Redesigning a nanobody against ribonuclease VapC

The target was ribonuclease VapC from Opitutae: MTAHYHLDANVVLRFLRNDDPKQSPAAARLFARAKDGKVELSITAVTVAEIFYVLARIYKHARPEAASLILPLCQSAIVGVEQRHRVLDALHRVAKANVDFGDAYLAATAAEHGEQIASFDRDLQAFTDVTTVVPA

The starting nanobody, numbered sequentially like the target, was: EVQLVESGGGLVQPGGSLRLSCTTSTSLIYFQEMGWYRQAPGKQRELVASISLAGTTKYADSMKGRFTISRDNARNTVFLEMNNLTTEDTAVYYCNAKDYNWDGDEIDYWGQGTQVTVSS

Co-folded model of the target and the binder:
Amino acid sequence: MTAHYHLDANVVLRFLRNDDPKQSPAAARLFARAKDGKVELSITAVTVAEIFYVLARIYKHARPEAASLILPLCQSAIVGVEQRHRVLDALHRVAKANVDFGDAYLAATAAEHGEQIASFDRDLQAFTDVTTVVPA
Amino acid sequence: EVQLVESGGGLVQPGGSLRLSCTTSTSLIYFQEMGWYRQAPGKQRELVASISLAGTTKYADSMKGRFTISRDNARNTVFLEMNNLTTEDTAVYYCNAKDYNWDGDEIDYWGQGTQVTVSS
């Protein structure tokens, strides 16, 4: 029998930063059990966005840097990622175009469906594979 | 099995520089912290520098400003840039990775060490 946990952002952040003497080792042990197949871990797209926000806005990582810290975890076998292909596409878009994760996820969603984006945000013009329509 | 392979050690004159590399056999994402330690003859192994997954660094006080730790996750490699070396920096330098087994026990992985000798 394999337990299944849904990760919150703080567990992932304690693991990545190793900045709490109790919680960071506990997070590392949880990830070690998942690496060994003893538990299953999942993460939602919303939680990925929260981790990105905290890394970029609270811990002041550049957006491409924050994406590069998250990407290997989401690519790994130790975490099941909600909408994995879309989340990975969004993270790659952040790394390439230096945009927020929310905008990148929007672009990834539109690209997946072959559809357009309605937005006032000029940063979305960086994504040449999707059309952004500015509402008039 | 996790293997750590150090390189870049050698003989250098006082005031010189060296860059140490440590390559792991597995992804760095699984190690919460990696670091460099050193051991001079007759002394205990001591921390030189460490770096977290998020890139937060820690240095022993005597190394601040002279040594820089960094990581390249794509190449599974951690580096130590050593500048303004003195004879007191002569030691075997060991790469360290901190992990946990599935029972929750902390595991330290160590490389074989690379000799750094600072001499005229």

All structures and binding effects here were model predictions, and experiments might show otherwise.

Round 1 made three replacements in the binder: I to F at position 29, E to Y at 33 and W to V at 102. On the target, I29 had touched P72, E33 had hydrogen-bonded to N18, and W102 had lain against D36 and K38. The variant was predicted to be about as able to bind, so the starting design remained the current lead. F29 additionally reached target F15 and L73, but Y33 only grazed N18 and V102 kept only D36. Gains and losses may have canceled.

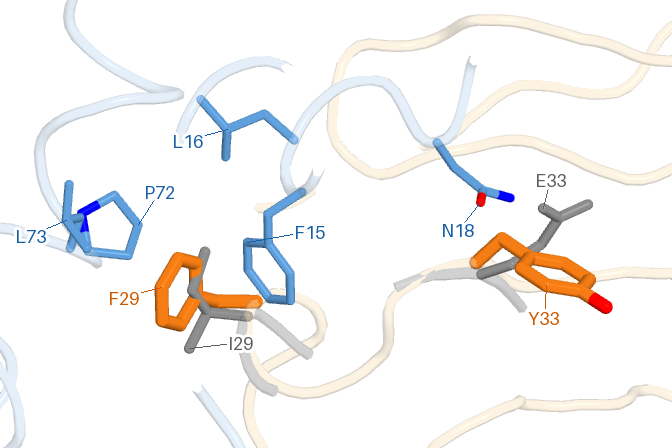
I to F at 29 and E to Y at 33, with old side chains gray, new ones orange, and target residues including F15, N18 and P72 blue. Each close-up shows one of several predicted models, with close polar atoms joined by dashes; some don't hold up in repeat predictions, and the text doesn't count them.

Round 2 paired I to F at position 29, beside target P72, with A to M at 54. A54 had nestled against target L16 and R17, sharing a backbone hydrogen bond with L16. This pair was predicted to bind more loosely and was dropped. No reliable pose emerged to explain why, though methionine may have been too large for the site.

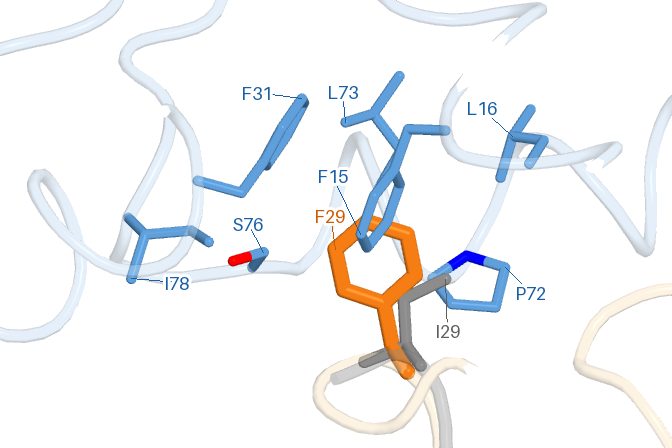
I to F at 29, near target F15, P72, L73 and I78.

Round 3 replaced T with V at position 56, where threonine had only brushed target R17. With this replacement, binding was expected to increase, and the variant became the current lead. V56 settled against R17. Exchanging a hydroxyl for a methyl group probably suited the hydrocarbon stretch of that arginine.

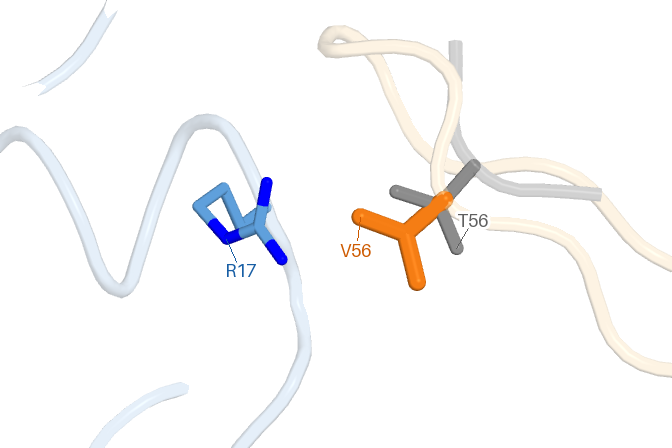
T to V at 56, beside target R17.

Round 4 combined I to F at position 29 with K to R at 98. I29 had touched target P72, while K98 had no lasting target contact. Carrying both, the binder was predicted to attach more firmly, and both were kept. F29 covered target F15, P72 and L73, while R98 found no steady partner. Fuller coverage of this hydrophobic patch may have helped, but neither replacement was tested alone.

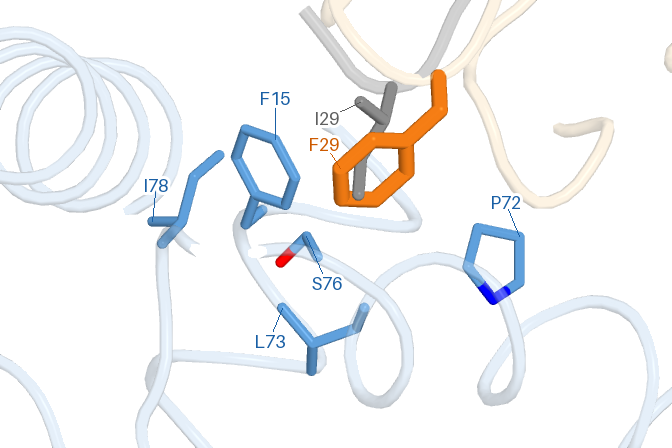
I to F at 29, with target F15, P72, L73, S76 and I78.

Round 5 replaced G with L at position 55, which had made no consistent contact with the target. When this was modeled, the complex was stabilized, and leucine was carried forward. It reached target E65 and L69, probably burying nonpolar surface that glycine, lacking a side chain, had left uncovered.

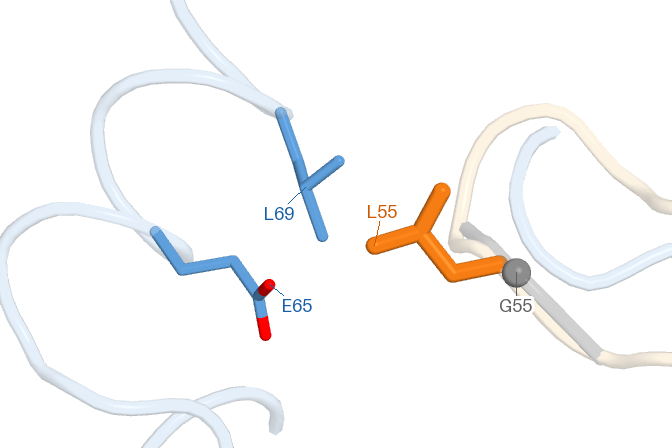
G to L at 55, with target E65 and L69.

Round 6 replaced Y with F at position 30, where tyrosine had rested on target K35 and I78. Predicted binding was on par with that of the current lead, so tyrosine stayed. F30 touched the same residues, suggesting that the ring mattered more than the hydroxyl in this design.

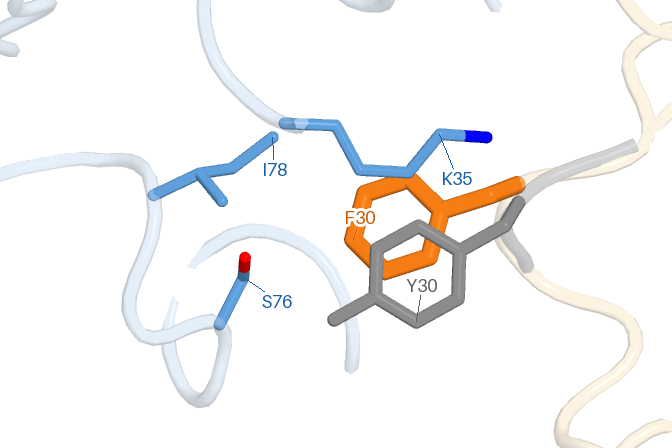
Y to F at 30, near target K35, S76 and I78.

Round 7 changed Y to R at position 30, E to R at 33 and Y to Q at 100. On the target, Y30 had touched K35 and I78, E33 had bonded to N18, and Y100 had lain across P25, A28 and R29. The variant was predicted to be far less able to bind and was discarded. It could not be placed reliably, leaving the cause uncertain. Losing aromatic packing and adding positive charge near target K35 were both plausible costs.

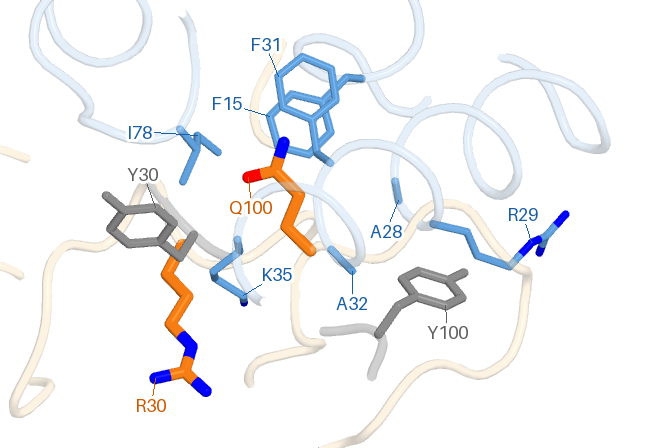
Y to Q at 100 and Y to R at 30, laid onto the earlier design's pose near target A28, R29, K35 and I78.

Round 8 replaced W with S at position 102, where tryptophan had leaned on target D36 and K38. For this replacement, the prediction was tighter binding, and it joined the current lead. S102 hydrogen-bonded to both residues. Binder F29 also reached target S76, and the backbone of binder Y30 bonded to target K35. A small residue probably fitted this charged spot better than a bulky ring.

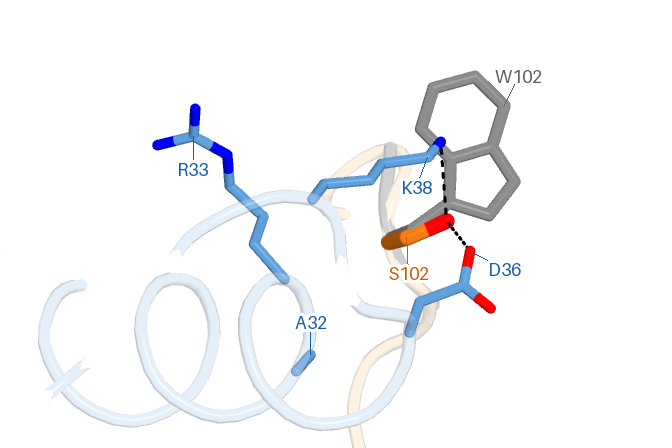
W to S at 102, near target A32, R33, D36 and K38.

Round 9 replaced S with I at position 52. Serine had touched target R17 and hydrogen-bonded to the backbone of L16 and R17. Once isoleucine was in place, binding was expected to fall sharply, so serine stayed. I52 touched target R17 and N18 but had no hydroxyl to make those bonds, and binder F29, Y30 and Q32 also lost contacts. Nonpolar packing was apparently a poor substitute for hydrogen bonding here.

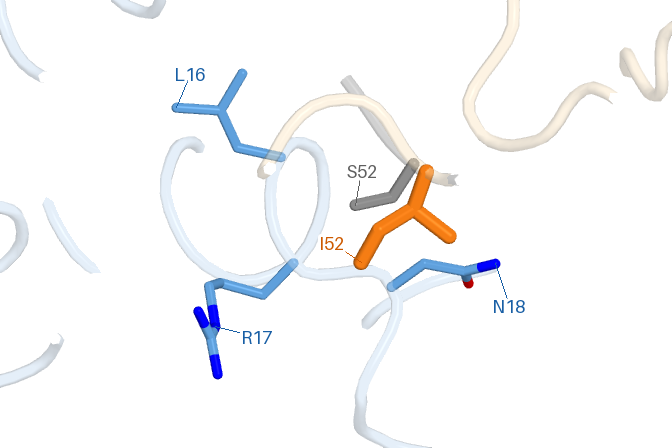
S to I at 52, beside target L16, R17 and N18.

Round 10 changed F back to I at position 29, L to P at 53 and D to S at 99. On the target, F29 had touched F15, P72, L73, S76 and I78; L53 had touched F15 and L16, bonding to the latter's backbone; and D99 had formed a salt bridge with K35. Carrying all three, the binder was predicted to attach more firmly, and it became the current lead.

I29 retained target F15, P72 and L73, P53 simply rested on L16, and S99 had no steady partner. Binder Y30 gained target S76 and traded its hydrogen bond with K35 for one to the A77 backbone, while the bonds of binder Q32 were rearranged. The losses at the replaced positions did not explain the gain, although proline may have stiffened its loop in a useful shape.

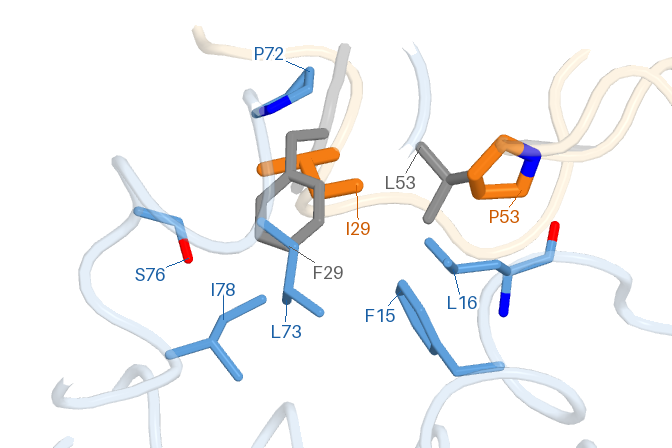
F to I at 29 and L to P at 53, near target F15, L16, P72 and L73.

Round 11 changed Y to F at position 30 and F to Y at 31. Y30 had touched target K35, S76 and I78 and bonded to A77, while binder F31 had no regular contact. When the pair was modeled, the complex was destabilized, and neither was kept. F30 lost S76 and the A77 bond, and Y31 gained nothing. Unlike in round 6, the hydroxyl at 30 had a partner to lose, though position 31 may also have contributed.

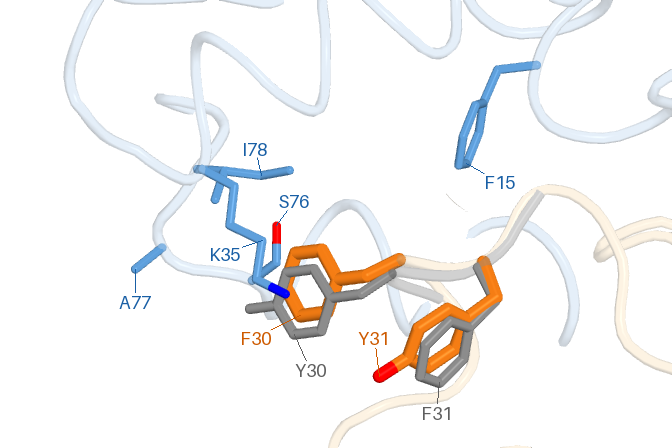
Y to F at 30 and F to Y at 31, near target K35, S76, A77 and I78.

Round 12 changed Q to F at position 32, E to N at 33 and A to G at 54. On the target, Q32 had touched F15, N18 and A28, E33 had bonded to N18, and A54 had sat against L16 and R17. Predicted binding was worse than that of the current lead, which was retained. N33 still bonded to N18 and G54 to L16, but alanine's packing vanished and F32 made no lasting contact. The pose shifted, taking binder I29 off its hydrophobic patch, so the cost probably extended beyond the replaced residues.

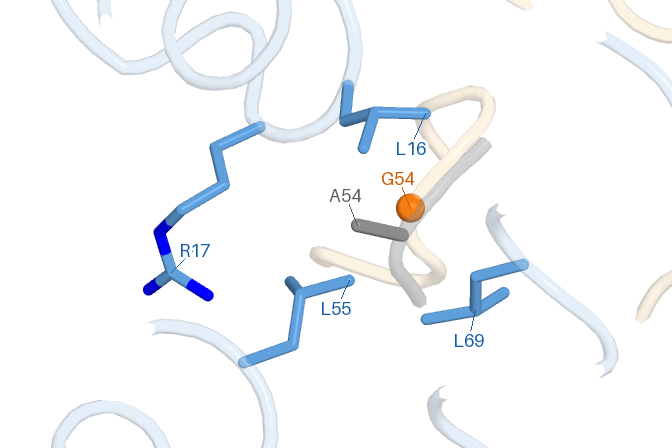
A to G at 54, near target L16, R17, L55 and L69.

Round 13 changed Y to R at position 30, S to A at 52 and A to G at 54. Y30 had engaged target K35 and S76 through I78, while S52 and A54 had held target L16 and R17. The variant was predicted to be far less able to bind and was set aside. R30 kept only K35, A52 lost serine's hydrogen bonds, and G54 kept only its backbone bond. Any of these losses could have contributed.

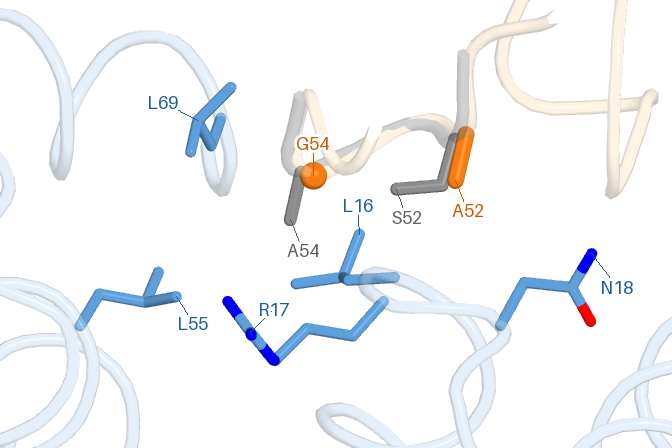
A to G at 54 and S to A at 52, near target L16, R17 and N18.

Round 14 replaced S with G at position 102, where serine had bonded to target D36 and K38. Here the prediction was binding much like that of the current lead, so serine remained. The G102 backbone bonded to K38, and binder D103 formed a salt bridge with the same lysine. These may have compensated, suggesting that small size mattered more than the hydroxyl.

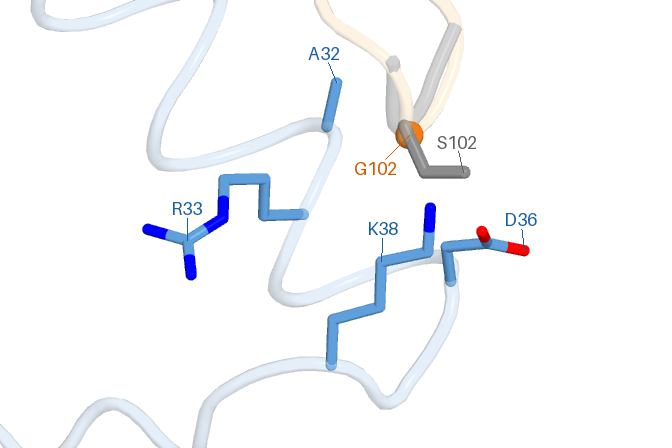
S to G at 102, near target A32, R33, D36 and K38.

Round 15 changed S to G at position 52 and G to P at 104. S52 had bonded to the backbone of target L16 and R17, while G104 had skimmed target R29. With both in place, binding was expected to drop steeply, and the pair was rejected. Neither new residue held a target contact, and binder Y30 and V56 lost contacts too. The missing serine bonds were a likely cause, although proline's effect could not be separated.

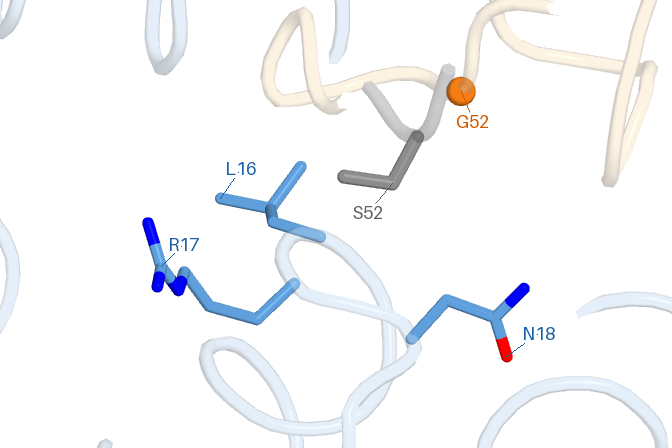
S to G at 52, beside target L16, R17 and N18.

The best design came from round 10 and was predicted to bind far better than the start, with a confidently modeled interface. It carried the new residues P53, L55, V56, R98, S99 and S102: EVQLVESGGGLVQPGGSLRLSCTTSTSLIYFQEMGWYRQAPGKQRELVASISPALVTKYADSMKGRFTISRDNARNTVFLEMNNLTTEDTAVYYCNARSYNSDGDEIDYWGQGTQVTVSS

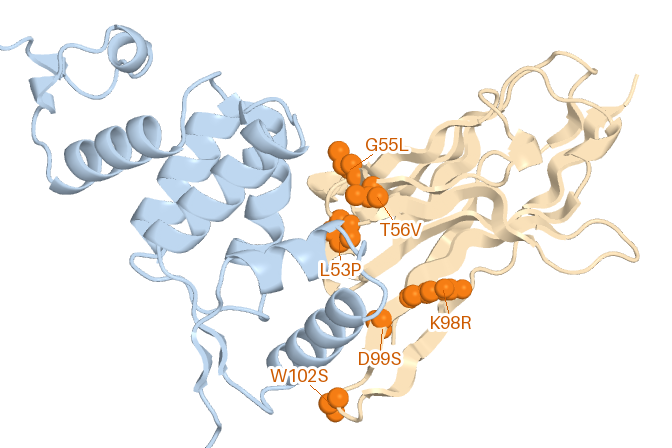
The final complex, with the target pale blue, the binder pale orange, and side chains that differ from the start as orange spheres.

Overall, the predictions favored a binder that held target L16 and R17 through serine at 52 and alanine at 54. Nearby they favored nonpolar side chains, with leucine at 55 against target E65 and L69 and valine at 56 against R17. Position 102 did best with a small residue beside target D36 and K38. The favored interface also used a hydrophobic residue at 29 on target F15, P72 and L73, tyrosine at 30 bonding to target A77, polar residues at 32 and 33 by target N18, and tyrosine at 100 on target P25, A28 and R29.

The predictions argued most consistently against replacing S52. Arginine at 30 or 33, phenylalanine at 32, methionine or glycine at 54, glutamine at 100 and proline at 104 also appeared in disfavored variants, but only alongside other replacements. The same caution applied to the retained P53, R98 and S99.